# A nanobody against a bacterial DUF861 protein, mutation by mutation

The target is a bacterial DUF861 domain-containing protein: MTNLLPHPAPCTATIDAFRPKATSITGNDQTEASVSLWEDADDSASTGIWECTPGRFTTFRENSTETCFILAGRVTLHSDNGEKHTFAAGDMFTLPMGWRGSWEVHETVRKVYFIAKGNSAA

The starting binder is a 118-residue nanobody: EVKLVESGGGLVQPGGSLRLSCAASGFIFTNFRMGWYRQTPGKQRDLVADIYSYGYANYGDSVKGRFTISRDNTKNTVYLQMNSLKPEDTAVYYCAALHNNRPVLSYWGQGTQVTVSS

Modelled complex:
């Protein structure tokens, strides 16, 4: 029997064990932490909560799409094509497969994320 | 059991070359971005290079043009070719695996010493 999985109160859920953001390009002060709430058995999809302190880091959605709902903080997404967009609490966005760019975190950001693998051969 | 085992470190003269290898086991290799980080005593780890599952690579500014990262997905191994080595490249070099789709999930090796003598 398959049960629903509740994830109550993501805005206030405890996140600890912050560690340096390994991919930060602005220095060693940027840290991150996450709580995985659910993973598919074959790693094809996942949902969780993530926090990251101010700084900038690069990301490439090589084989997956990520949808983010921002619960707190403020961040600017810089696409490699030159576009940029700033998001804050209550905003939502999707980084489709193939997206390249950077995250510029202005105020410690908390997000709920949903990541799903795409078909890179298509 | 997850393992990342670095090899290929050592002592080399300035201008010389070394090739680092990192053999991975205990996880699905293509779910991870692989990378090399380095650390000198009293400092935090710095990114040297990383490489996504299908070959997109990034380099730290101080190593661009001198170092090349590569991966062999059939052998679950990542490599760092280090050319034109300088004394400032002296550090412990760590292999790292960062999950592509689960933020913060990472595995780290024990490190291999690279020493470039002046």
């Amino acid at each position: 029997m398959t049960n629903l999985l509740p994830h109550p109160a993501p805005c206030t859920a405890t996140i600890d064990a912050f560690r340096p953001k390994a991919t930060s390009i602005t220095g060693n002060d940027q840290t991150e932490a996450s709580v995985s709430l659910w993973e598919d058995a074959d790693d094809s999809a996942s949902t969780g909560i993530w926090e990251c302190t101010p700084g900038r880091f690069t990301t490439f959605r090589e084989n997956s799409t990520e949808t983010c709902f921002i619960l707190a903080g403020r961040v600017t997404l810089h696409s490699d094509n030159g576009e940029k967009h700033t998001f804050a609490a209550g905003d939502m966005f999707t980084l489709p497969m193939g997206w390249r760019g950077s995250w510029e975190v202005h105020e410690t950001v908390r997000k709920v994320y949903f990541i799903a693998k795409g078909n890179s051969a298509a | 059991e997850v393992k990342l085992v670095e090899s290929g470190g050592g002592l080399v003269q300035p201008g010389g070359s070394l090739r680092l290898s990192c053999a991975a086991s205990g996880f699905i290799f293509t779910n991870f971005r692989m990378g090399w980080y380095r650390q000198t005593p009293g400092k935090q780890r710095d990114l040297v290079a990383d490489i996504y599952s299908y070959g997109y690579a990034n380099y730290g500014d101080s190593v661009k043009g001198r170092f090349t990262i590569s991966r062999d997905n059939t052998k679950n191994t990542v490599y760092l070719q280090m050319n034109s080595l300088k004394p400032e490249d002296t550090a412990v070099y760590y292999c790292a695996a960062l999950h592509n789709n689960r933020p913060v999930l990472s595995y780290w090796g024990q490190g291999t010493q690279v020493t470039v003598s002046s």

The site consists mostly of target strands and their adjoining loops. The binder's CDR3 lies against hydrophobic target residues W50, Y113 and I115, and reaches the charged E39, D43 and R61. CDR2 meets target F60 and E62, CDR1 hydrogen-bonds to target D43 and K117, and the framework rests on target A22 and N28.

Numbering runs sequentially along each chain and follows no antibody scheme. All structures and effects described here are computed predictions, with no experimental test behind them. Each candidate is compared with the parent sequence, meaning the best design up to that point.

## The flanks of CDR3

The first candidate, N100D, is predicted to be strongly deleterious. Binder N100 only grazes target R61, yet with aspartate there the complex cannot be modelled with confidence. The two side chains are similar in shape, so the added negative charge is the likely cause.

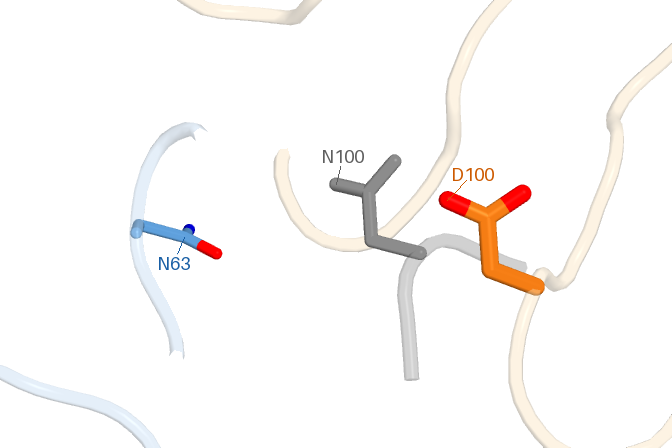
N100D overlaid on the parent's pose, with the old side chain in gray, the new one in orange and target N63 in blue. Each close-up shows one of several predicted models, with close polar atoms joined by dashes; only those that persist from model to model count as bonds in the text.

S106G is predicted to destabilize the complex severely. Binder S106 makes marginal contact with target R19, and the glycine variant has no reliable placement. So small a contact hardly explains the loss, though glycine may make CDR3 too flexible.

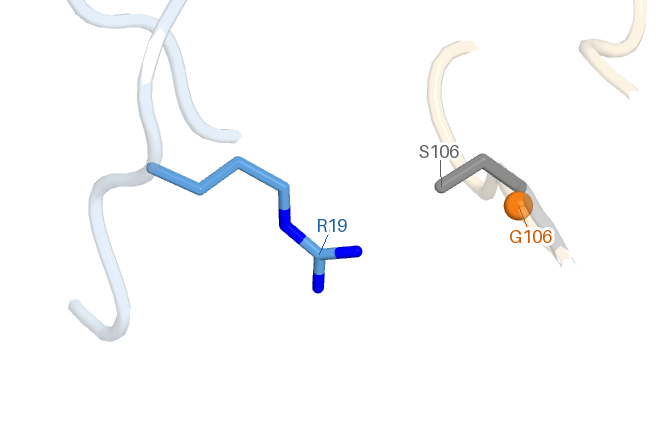
S106G overlaid on the parent's pose, beside target R19.

## CDR1 and CDR2 around target F60

For Y56F, the predicted effect is neutral. Either ring packs against target F60 and R100, suggesting that the tyrosine hydroxyl contributes little. The parent sequence keeps Y56.

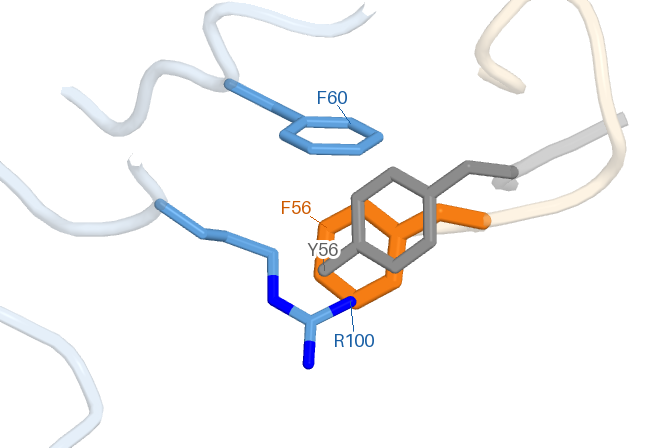
Y56F with target F60 and R100.

R33E is predicted to be highly deleterious. Binder R33 brushes target T23 and T58, while the glutamate variant yields no dependable binding mode. The mutation both reverses the charge and shortens the side chain, and these light contacts do not reveal which matters.

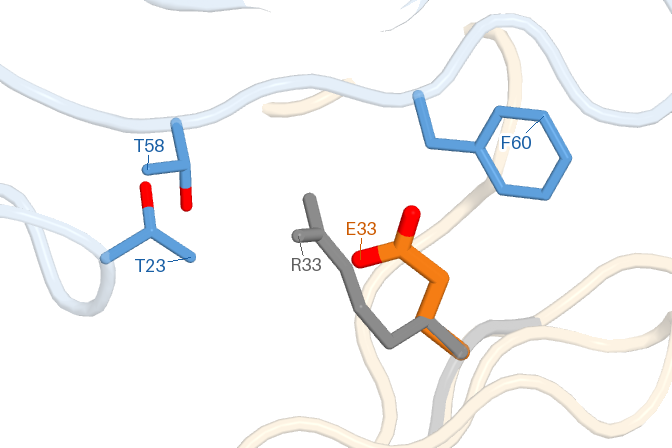
R33E overlaid on the parent's pose, with target T23, T58 and F60.

With Y52P, the complex is predicted to be destabilized. Binder Y52 hydrogen-bonds to the backbone of target F60 and packs against F60 and E62. The variant's position is uncertain, but proline can supply neither that hydrogen bond nor a broad aromatic face.

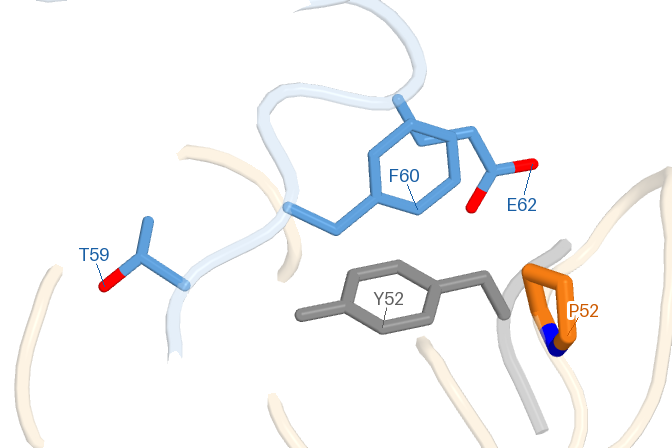
Y52P with target T59, F60 and E62.

## The body of CDR3

R102Y is predicted to destabilize the complex greatly. Binder R102 lies against target E39 and forms a salt bridge with it, whereas the tyrosine variant cannot be placed confidently. An uncharged ring is probably a poor substitute beside this acidic residue.

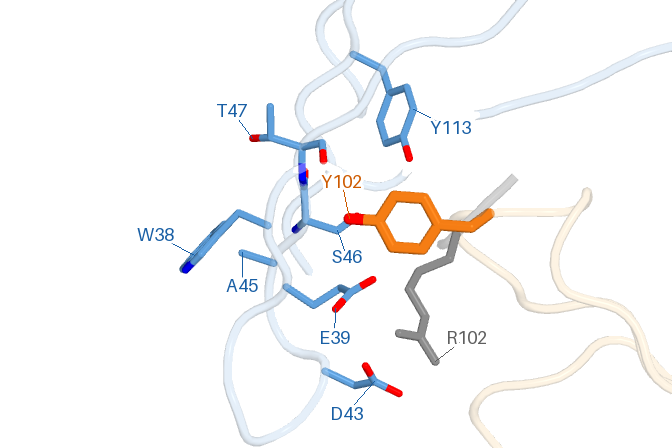
R102Y overlaid on the parent's pose, with target W38, E39, D43, S46 and Y113.

The next candidate, L98I, is predicted to be neutral. Both isomers only skim target A22 and T23. Binder Y37 gains a hydrogen bond to the backbone of target A22 without evident benefit, and L98 stays.

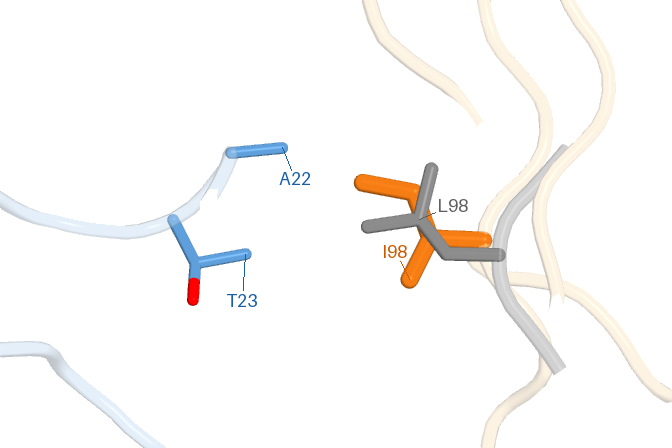
L98I with target A22 and T23.

N101D is predicted to be beneficial. Binder N101 hydrogen-bonds to target R61 and S64 and packs against I115. Aspartate keeps the S64 and I115 contacts and forms a salt bridge with R61, although a bond from its backbone to target S46 is lost. The charge pairing plausibly outweighs that loss in this setting, and D101 joins the parent sequence.

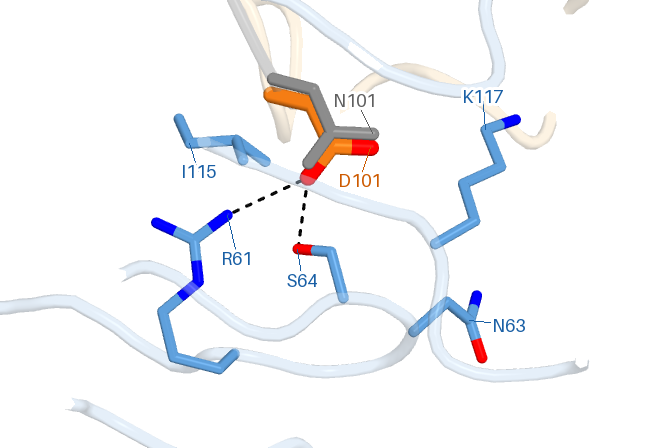
N101D with target R61, N63, S64, I115 and K117.

## CDR2 and the edge near target R19

On this new parent, Y52R is predicted to be strongly deleterious. The tyrosine's contacts with target F60 and E62 give way to a poorly defined complex. Arginine could in principle pair with E62, but a complementary charge apparently cannot replace the fit of the ring.

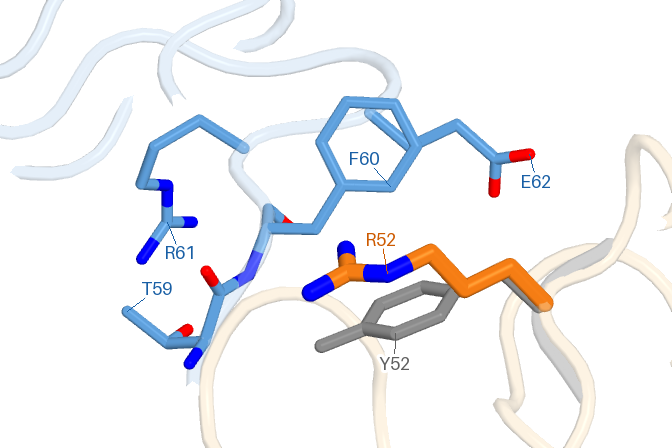
Y52R overlaid on the parent's pose, with target T59, F60, R61 and E62.

The prediction for S106E is neutral. In the current parent, binder S106 hydrogen-bonds to target R19. Glutamate instead packs against R19 and comes close to the similarly charged target E32. Favorable and unfavorable effects may cancel, and serine is retained.

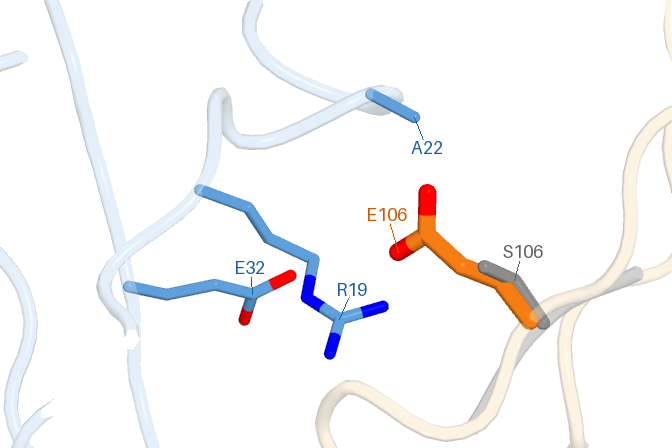
S106E with target R19, A22 and E32.

Y56F, now tried alongside D101, is again predicted to be neutral. Packing against target F60 and R100 persists, while binder V104 loses its contact with target R19 at no apparent cost. The mutation is not carried forward.

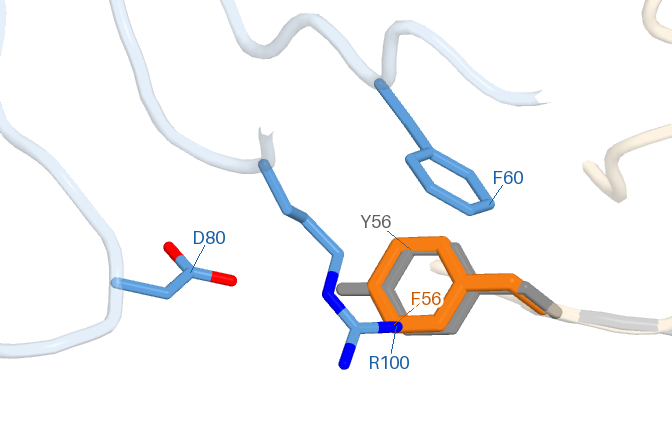
Y56F with target F60, D80 and R100.

S106K is predicted to destabilize the complex sharply. The serine that bonds to target R19 is gone, and no trustworthy arrangement emerges. Repulsion between lysine and R19 is a reasonable explanation, since the similarly long but negative glutamate is tolerated.

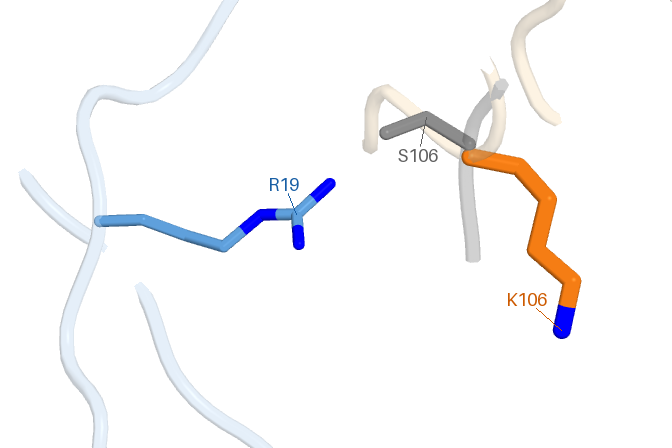
S106K overlaid on the parent's pose, beside target R19.

## CDR2 along target E62

S53H is predicted to be very deleterious. Binder S53 hydrogen-bonds to target E62 through both its backbone and its side chain. The histidine variant lacks a convincing bound structure, perhaps because an imidazole ring cannot fit where the small hydroxyl sits.

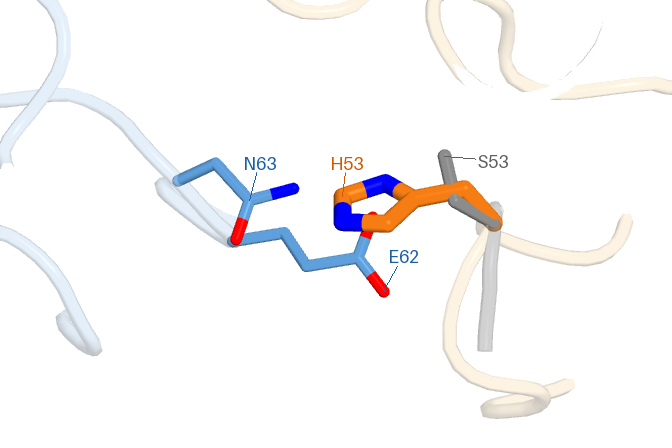
S53H overlaid on the parent's pose, with target E62 and N63.

A large destabilization is predicted for Y52N. Tyrosine covers target F60 and E62, whereas asparagine leaves the binding geometry unresolved. Its amide can form hydrogen bonds, but is probably too short to reach the F60 backbone in the same way.

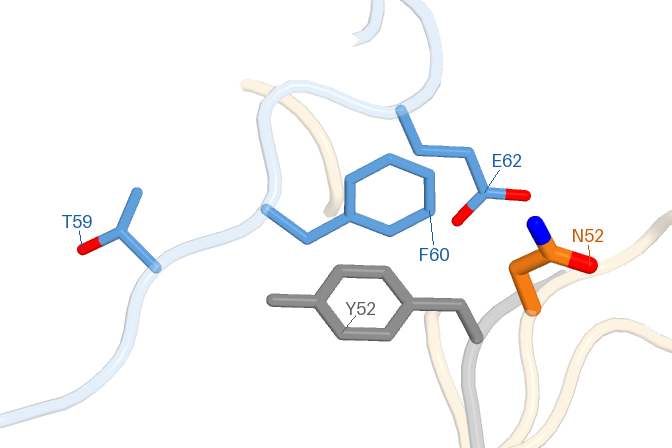
Y52N with target T59, F60 and E62.

Y54G is predicted to stabilize the complex. Binder Y54 packs against target E62 and hydrogen-bonds to it through the binder backbone. Glycine gives up the packing but keeps the bond, which needs no side chain. No new contact explains the gain, although glycine may let the loop turn with less strain. The parent sequence now carries Y54G/N101D.

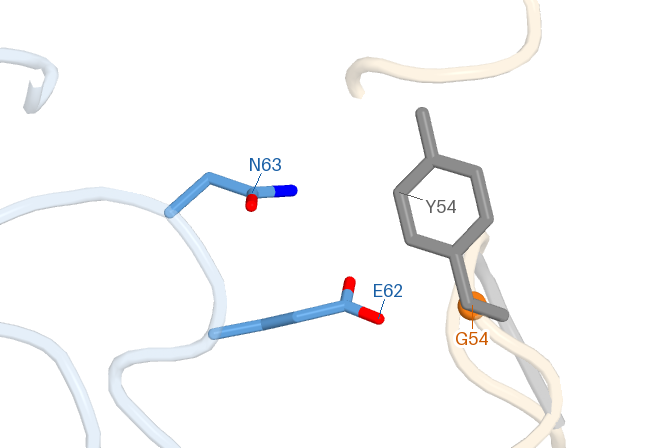
Y54G with target E62 and N63.

## CDR3 across the target strands

N100V is predicted to be beneficial. Asparagine and valine make the same hydrogen bond from their backbone to target R61, so the differences lie elsewhere. Binder R33 gains hydrogen bonds to the backbone and side chain of target T58, and the backbone of binder D101 regains its bond to target S46. Valine, being β-branched, may restrict CDR3 to a shape that seats the binder better. The parent sequence becomes Y54G/N100V/N101D.

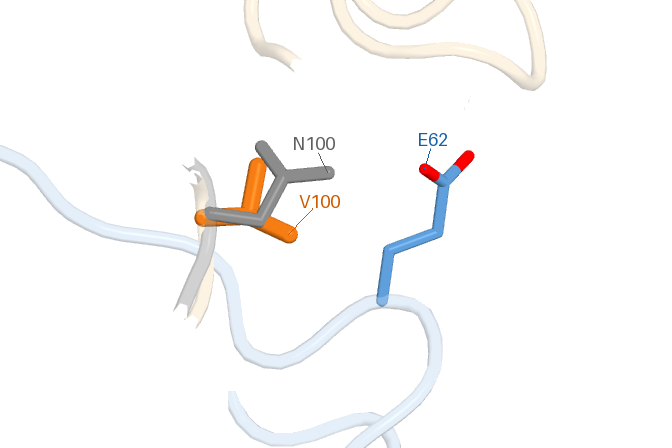
N100V with target E62.

P103T is predicted to destabilize the complex. Binder P103 packs against target W50 and Y113, and its backbone hydrogen-bonds to target S34. Threonine exchanges all this for a hydrogen bond to target E32. Bonds from binder N31, V100 and D101 to target K117, R61 and S46, respectively, also disappear. Proline thus seems both to cover the aromatic patch and to brace the loop, and it is kept.

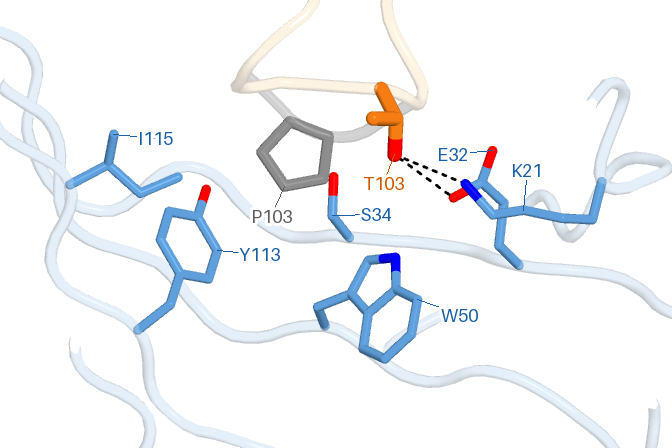
P103T with target E32, S34, W50, Y113 and I115.

The reversion D101N is predicted to be neutral. Aspartate's salt bridges with target R61 and K117 give way to a hydrogen bond with R61, while contacts with target S46, S64 and I115 remain. Binder H99 gains packing against target D43, as does binder P103 against target I115, which may compensate. The earlier advantage of aspartate therefore appears to depend on the surrounding sequence. The parent retains D101.

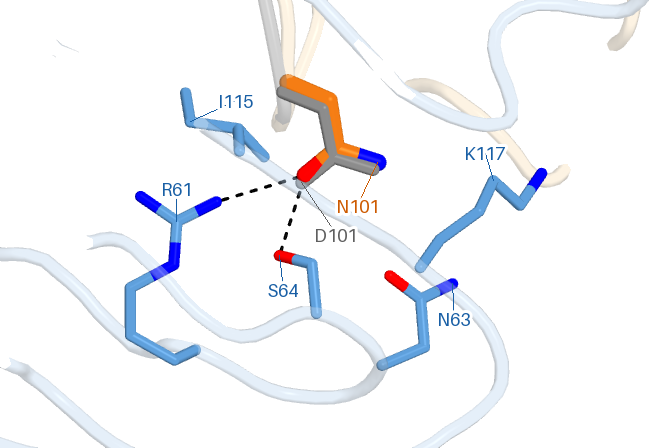
D101N with target R61, N63, S64, I115 and K117.

## CDR2 at the backbone of target F60

Y52V is predicted to be severely deleterious. Valine still packs against target F60 and E62, but lacks tyrosine's hydrogen bond to the F60 backbone. Farther away, binder N31 and H99 lose their bonds to target D43, and binder R33 loses its bond to the backbone of target T58. This suggests that Y52 helps position all three loops, a task for which a small hydrophobic contact is insufficient.

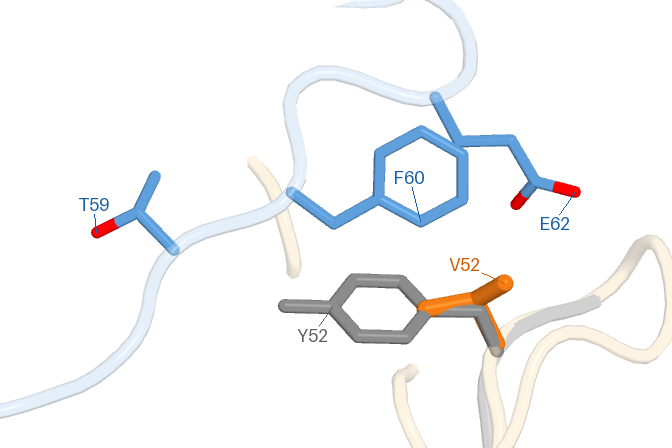
Y52V with target T59, F60 and E62.

## The interface as a whole

The best design in the series carries Y54G/N100V/N101D: EVKLVESGGGLVQPGGSLRLSCAASGFIFTNFRMGWYRQTPGKQRDLVADIYSGGYANYGDSVKGRFTISRDNTKNTVYLQMNSLKPEDTAVYYCAALHVDRPVLSYWGQGTQVTVSS

Together, these mutations are predicted to stabilize the complex greatly relative to the starting binder, and the interface is modelled with confidence.

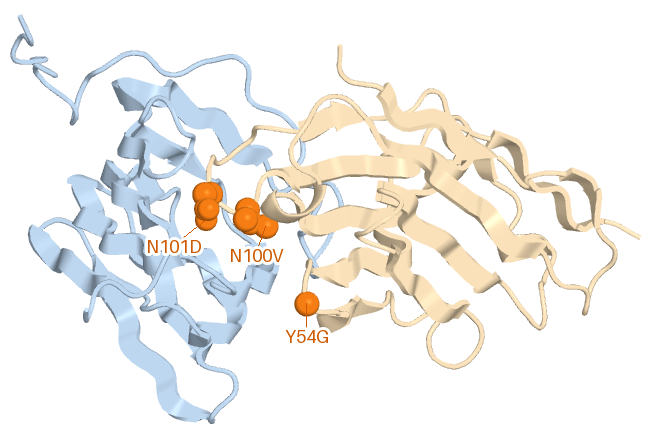
The final complex, with the target in pale blue, the binder in pale orange and side chains that differ from the start as orange spheres.

In CDR2, the predictions favor tyrosine at position 52, where it both packs against target F60 and bonds to its backbone. Proline, arginine, asparagine and valine are all disfavored there. Target E62 is best met by a small hydroxyl at binder position 53 and the backbone of a glycine at 54. Position 56 accepts either tyrosine or phenylalanine against target F60 and R100. In CDR1, arginine at 33 reaches target T23 and T58.

In CDR3, the predictions favor valine at 100, arginine at 102 to pair with target E39 and D43, and proline at 103 against target W50 and Y113. Position 101 suits a short hydrogen-bond acceptor facing target R61 and S64, with aspartate and asparagine about equal once G54 and V100 are present. Position 98 tolerates leucine or isoleucine, and 106 serine or glutamate.

The predictions argue against glutamate at binder position 33, histidine at 53, aspartate at 100, tyrosine at 102, threonine at 103, and glycine or lysine at 106. Charge is best matched to each local setting, since the same asparagine-to-aspartate mutation in the starting binder is predicted to be beneficial at 101 and strongly deleterious one residue earlier.